The target was an oxidoreductase-like domain-containing protein: MKKPDTRTAMARLIGEIRAALPFDAPETRYCGDDCRFCAPKLLAYLESELEEWEQRLADGGRPDFGDLNRLARSARRIHRALQRNGLLPASAADAGQEHDRQTENEP

The starting binder was a nanobody, numbered here sequentially along its chain: QVQLVETGGGLVQPGGSLRLSCTASGFTFGPFYMTWYRQAPGKQRELVAVIFSSDGSTNYTDSVRGRFTISRDNTKNMVYLQMNSLKPEDTAVYYCNVAGDDSWGQGTQVTVSS

Every structure was a computed model, and every binding outcome a prediction from those models rather than a measurement.

Gly30→Ile and Asp101→Glu, applied to this binder, yielded a looser predicted binder. Gly30 in CDR1 had made no steady contact, while Asp101 in CDR3 had rested against target Arg76. The variant could not be placed reliably, so contacts offered no explanation. The starting design remained our reference, the best design so far, on which each new variant was built.

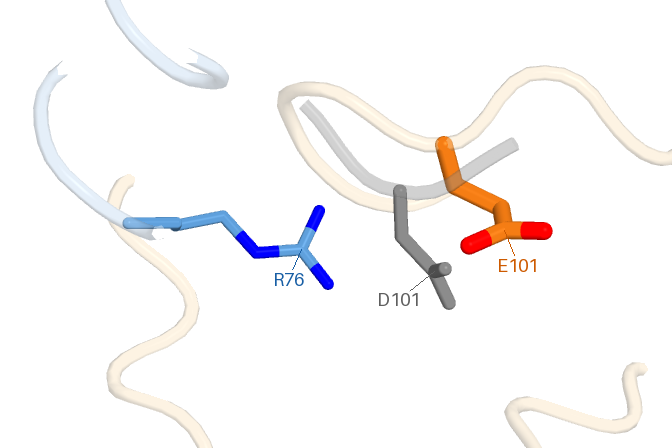
Asp101→Glu beside target Arg76, with the old side chain gray, the new one orange and the target blue. Each close-up shows one of several predicted models, with close polar atoms joined by dashes; the description keeps to bonds found in a majority of the models.

The predicted change in binding for Pro31→His with Ser53→His was a decrease. Pro31 in CDR1 had touched target Ala20 and His79, and the backbone of Ser53 in CDR2 had hydrogen-bonded to target Glu16. The bulkier histidines may have fitted poorly, but their placement was uncertain.

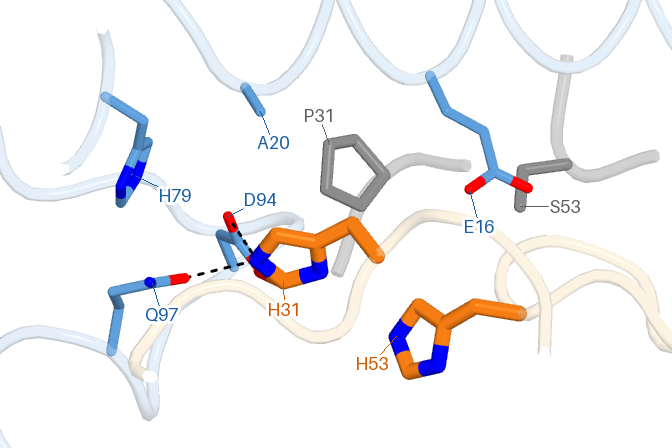
Pro31→His and Ser53→His with target Glu16, Ala20 and His79.

What Phe29→Ser, Phe52→Trp and Ala99→Ser did to predicted binding was improve it. In CDR2, Trp52 kept phenylalanine's contacts with target Ala9, Arg12 and Glu16 and added Leu13, plausibly because its larger ring covered more of that helix. Both serines only grazed the target.

The binder also shifted. Its Phe32 gained target Leu13 and Ala72, and its Tyr33 bonded to the backbone of target Leu68. In exchange, Pro31 left target Ala20, and the backbones of Tyr33 and Ser53 released target Glu16. No substitution could be credited alone, and all three entered the reference.

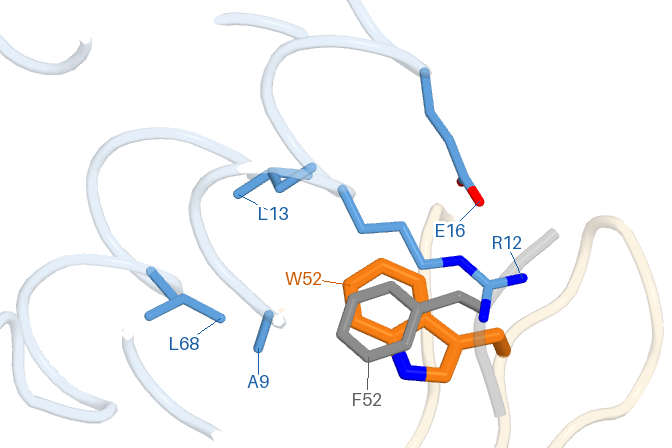
Phe52→Trp with target Ala9, Arg12, Leu13 and Glu16.

Trp52→Tyr and Asp55→Gly yielded a far looser binder in the prediction, with no dependable pose. This CDR2 pair shrank the ring lying on the helix and removed Asp55's salt bridge to target Arg12. Either loss could have mattered.

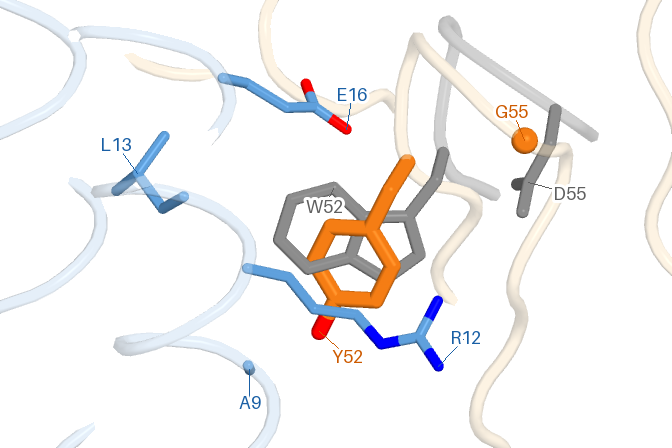
Trp52→Tyr and Asp55→Gly with target Ala9, Arg12, Leu13 and Glu16.

For Asp55→Glu, Ser57→Glu and Val98→Trp, the computed change in binding was a large decrease. Asp55 and Ser57 had both held target Arg12, while Val98 in CDR3 had brushed target Arg76. Glutamates complement arginine in charge, so length or bulk may have been the trouble, though the model was too uncertain to say.

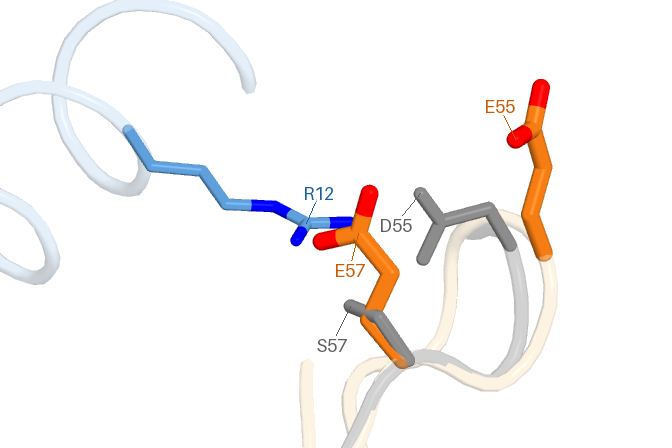
Asp55→Glu and Ser57→Glu near target Arg12, overlaid on the reference pose.

What Phe32→Tyr with Ser54→Asn did to predicted binding was reduce it sharply. Phe32 had occupied a largely nonpolar patch including target Leu13, Ile17, Ala72 and Ala75, where burying a hydroxyl could be costly. Ser54 had hydrogen-bonded to target Arg12 and Glu16, at a spacing that asparagine might not match. No reliable arrangement emerged.

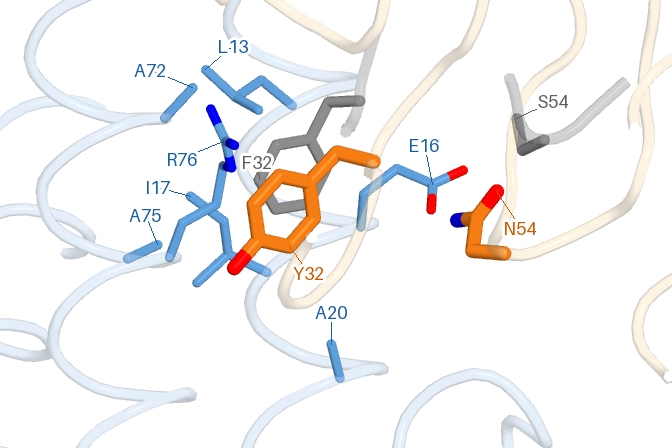
Phe32→Tyr and Ser54→Asn with target Leu13, Glu16, Ile17, Ala72 and Ala75.

Trp52→Tyr with Gly100→Ser gave a much looser predicted binder, again without a settled position. In CDR3, Gly100 had bonded through its backbone to target Arg73, perhaps in a conformation easiest for glycine. Tyrosine at 52 had now accompanied two large losses, but never alone.

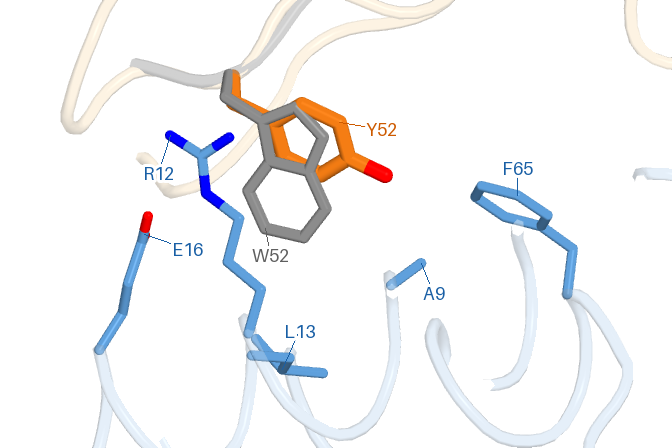
Trp52→Tyr overlaid on the reference pose, with target Ala9, Arg12, Leu13 and Glu16.

The modelled effect of Tyr33→Phe, Ser54→Arg and Gly100→Leu was a steep decrease in binding. Tyr33 in CDR1 had lain against target Phe65 and Ala72, hydrogen-bonding to target Asn69 and the backbone of Leu68 and Asn69. Phenylalanine kept the ring without the hydroxyl, a plausible cost, but the other substitutions also altered bonding residues, and the new contacts were unresolved.

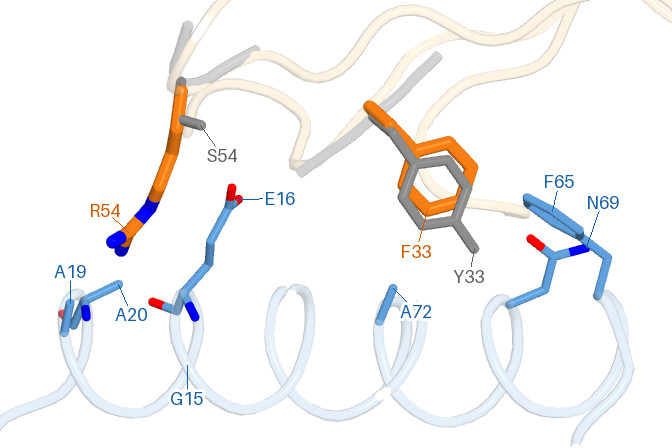
Tyr33→Phe and Ser54→Arg overlaid on the reference pose, with target Glu16, Phe65, Asn69 and Ala72.

What Phe32→Ile, Tyr33→Thr and Gly100→Ser did, relative to the reference, was greatly reduce predicted binding. No trustworthy complex resulted. The neighbouring CDR1 rings had spanned the target's helices, and shorter, branched side chains probably could not fill that space.

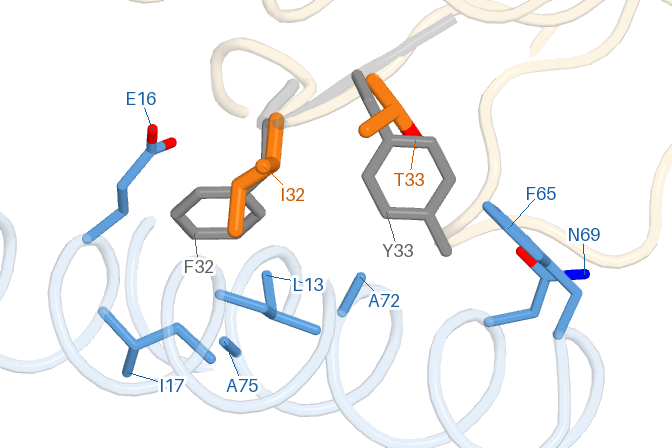
Phe32→Ile and Tyr33→Thr overlaid on the reference pose, with target Leu13, Ile17, Phe65 and Ala72.

Thr35→Phe, Ser57→Asp and Ser99→Lys yielded a binder expected to be far looser, and its placement was unclear. Thr35 had already touched target Phe65, so a ring there may have crowded it. Ser57 had bonded to target Arg12, and lysine at 99 risked repulsion from target Arg73 and Arg76.

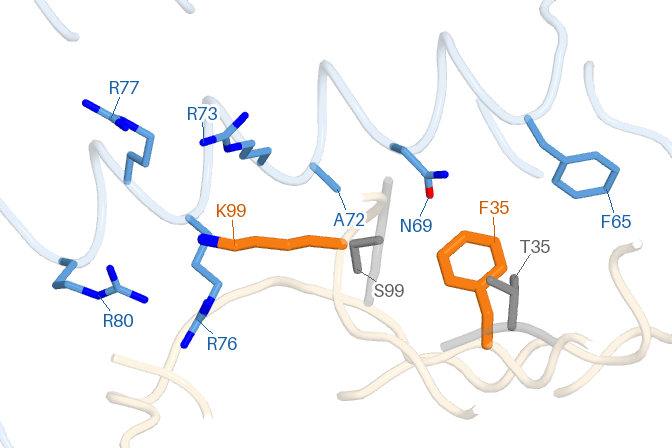
Thr35→Phe and Ser99→Lys with target Phe65, Arg73 and Arg76.

The predicted change for Ser29→Tyr, Gly30→Val and Trp52→Phe was a large decrease in binding. Locally, little looked amiss: Tyr29 gained a hydrogen bond to target Arg76, Val30 grazed target Ala95 and Gly96, and Phe52 touched the same residues as tryptophan. But the binder shifted. Although Asn59 gained target Asp5, Phe32 lost target Arg76, Tyr33 lost target Phe65, and Gly100 lost target Arg73. Binder Asp55 also approached target Glu16, probably adding repulsion.

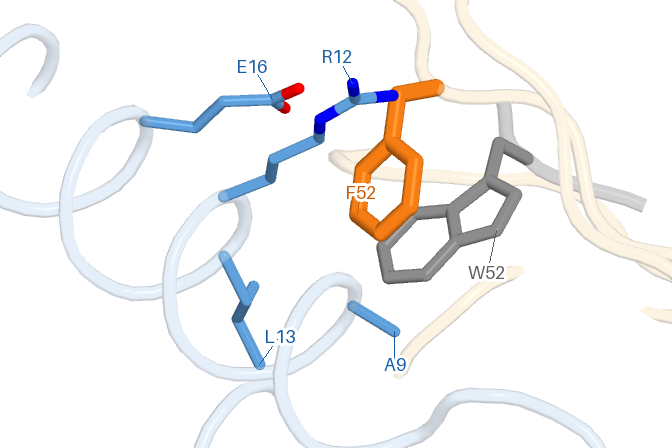
Trp52→Phe with target Ala9, Arg12, Leu13 and Glu16.

What Pro31→Glu, Tyr33→Trp and Ser54→Arg did to computed binding was reduce it severely, leaving no credible pose. Pro31 had only skimmed target Arg76, so the likelier costs were Tyr33's hydrogen bonds around target Asn69 and the exchange of Ser54 for a positive charge beside target Arg12.

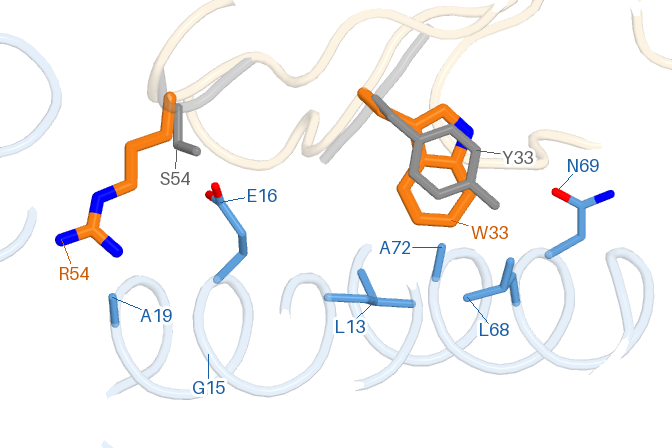
Tyr33→Trp and Ser54→Arg with target Glu16, Leu68, Asn69 and Ala72.

Ser99→Ala and Asp101→His, applied to the reference, yielded a far looser predicted binder. Position 99 stayed in marginal contact, but His101 made no steady contact where aspartate had formed a salt bridge with target Arg76. The binder moved, separating Tyr33 from target Leu68 and Ala72, and framework Tyr37 from target Asn69. The lost charge was a reasonable suspect, though not tested alone.

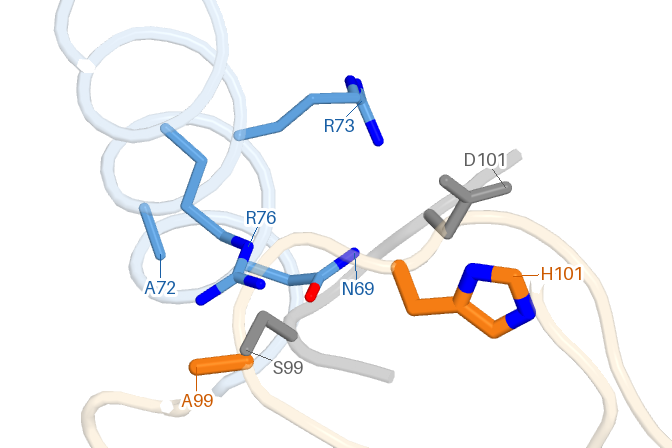
Ser99→Ala and Asp101→His with target Asn69, Ala72, Arg73 and Arg76.

For Gly100→Pro alone, the predicted change in binding was a large decrease. Glycine's backbone had bonded to target Arg73. Proline restricts the backbone and lacks an amide hydrogen, so it probably disrupted the loop, although no firm pose was available to confirm that.

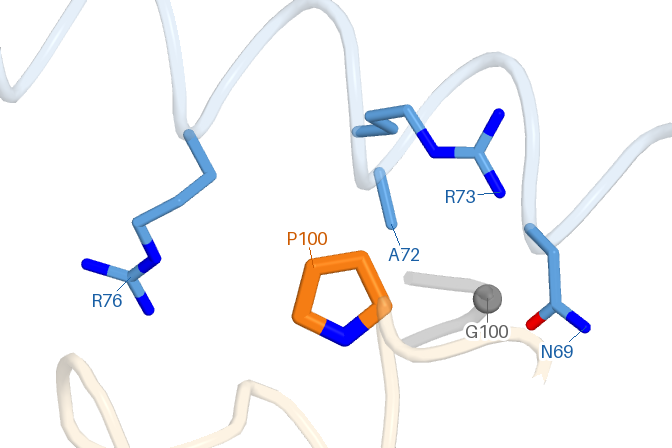
Gly100→Pro with target Asn69, Ala72, Arg73 and Arg76.

What Gly30→Ile alone did to predicted binding was improve it. Glycine had merely brushed target Arg76, whereas isoleucine settled against target His79, apparently adding nonpolar contact at the edge of the site. Its earlier loss alongside Asp101→Glu may therefore have reflected that partner or the different background. Ile30 joined the reference.

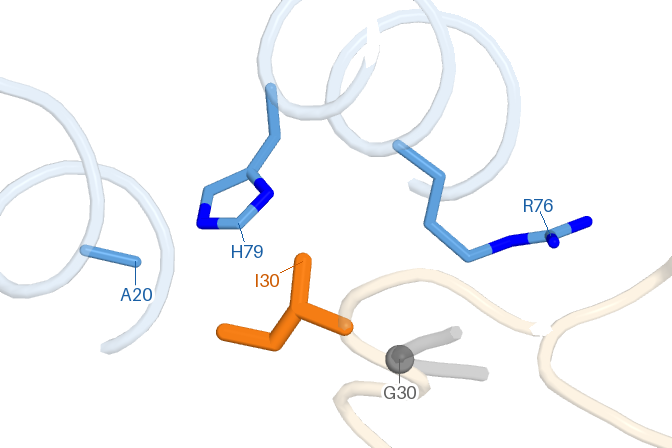
Gly30→Ile with target Ala20, Arg76 and His79.

Ser29→Glu and Tyr33→Arg produced a much looser modelled binder that could not be positioned with confidence. Ser29 had made only glancing contacts, but Tyr33 had nestled among target Leu13, Phe65 and Ala72, probably poor surroundings for a charged, flexible arginine.

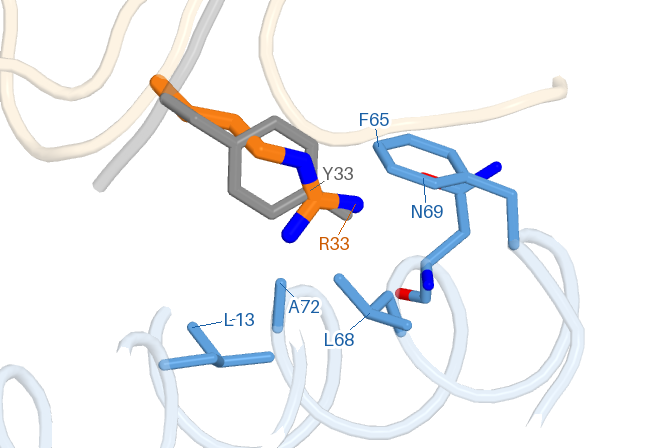
Tyr33→Arg overlaid on the reference pose, with target Leu13, Phe65, Asn69 and Ala72.

The predicted change in binding for Pro31→Val with Ser53→Ile was an increase. Ser53 had lacked a steady partner, and isoleucine reached Ala95 in a target loop. Position 31 traded a light touch on target Arg76 for one on Ala95. Elsewhere, binder Ile30 gained packing against target Arg76, and binder Asn59 against target Pro4. The added packing may explain the gain, and both substitutions entered the reference.

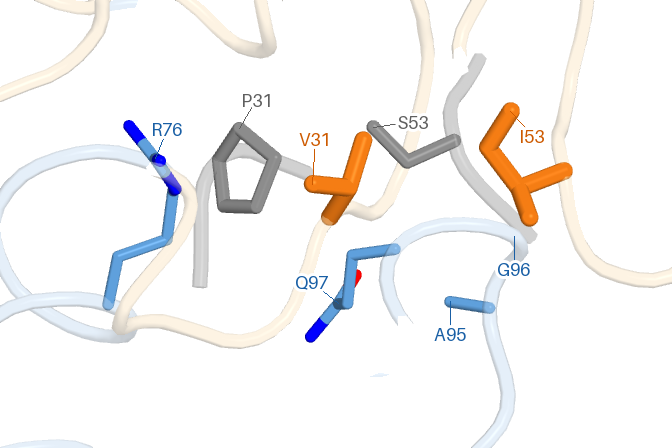
Pro31→Val and Ser53→Ile with target Arg76, Ala95, Gly96 and Gln97.

What Gly26→Ile with Gly100→Leu did to expected binding was reduce it. Position 26 in CDR1 had no steady contact either way. Leu100 leaned on target Arg76 in place of glycine's backbone bonds to target Asn69 and Arg73. Binder Ile30 lost its backbone bond to that same Arg76, Phe32 lost its packing there, and Tyr33 exchanged packing on target Ala72 for Leu68. The new contacts apparently did not repay those losses.

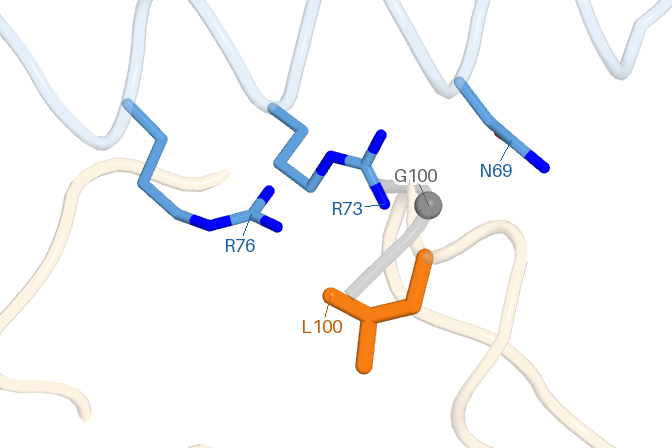
Gly100→Leu with target Asn69, Arg73 and Arg76.

Tyr33→Arg, Val50→Thr and Ile53→Thr yielded a far looser predicted binder with no reliable placement. Tyr33 and CDR2's Val50 had both touched target Phe65, and Ile53 had touched target Ala95. Making all three more polar probably undermined that packing.

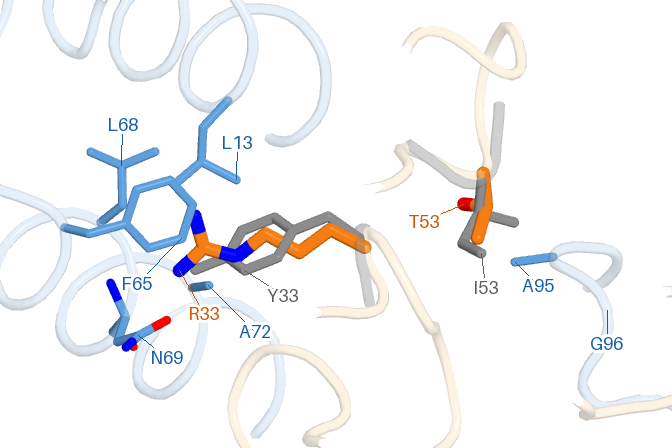
Tyr33→Arg and Ile53→Thr overlaid on the reference pose, with target Leu13, Phe65, Asn69 and Ala95.

The best design thus carried Phe29→Ser, Gly30→Ile, Pro31→Val, Phe52→Trp, Ser53→Ile and Ala99→Ser. It was predicted to bind far better than the start, through a confidently modelled interface.

Its sequence was: QVQLVETGGGLVQPGGSLRLSCTASGFTSIVFYMTWYRQAPGKQRELVAVIWISDGSTNYTDSVRGRFTISRDNTKNMVYLQMNSLKPEDTAVYYCNVSGDDSWGQGTQVTVSS

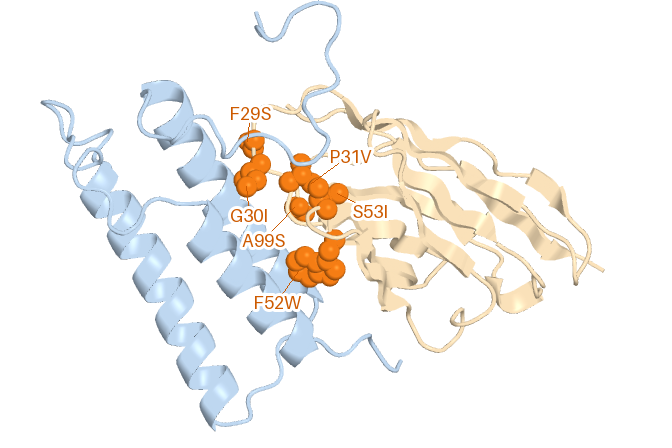
The final complex, with the target pale blue, the binder pale orange and side chains that differ from the start as orange spheres.

So what did this target want? The predictions favored an aromatic core on the binder: Phe32 in the nonpolar patch between helices, Tyr33 bonding around target Asn69, and Trp52 across target Ala9 to Glu16. Binder Thr35, Leu47 and Val50 surrounded target Phe65, while isoleucines at 30 and 53 extended the packing outward, with only Ile30 shown to help by itself.

Around that core, the predictions favored small polar and acidic side chains facing the target's arginines: binder Ser54, Asp55 and Ser57 at target Arg12, Asp101 at target Arg76, and Asp102 at target Arg73 and Arg77. They also favored glycine at 100, bonding through its backbone. They disfavored proline there and, on the evidence of combined substitutions, replacing the core rings, removing those acids, or placing positive charge near the target's arginines.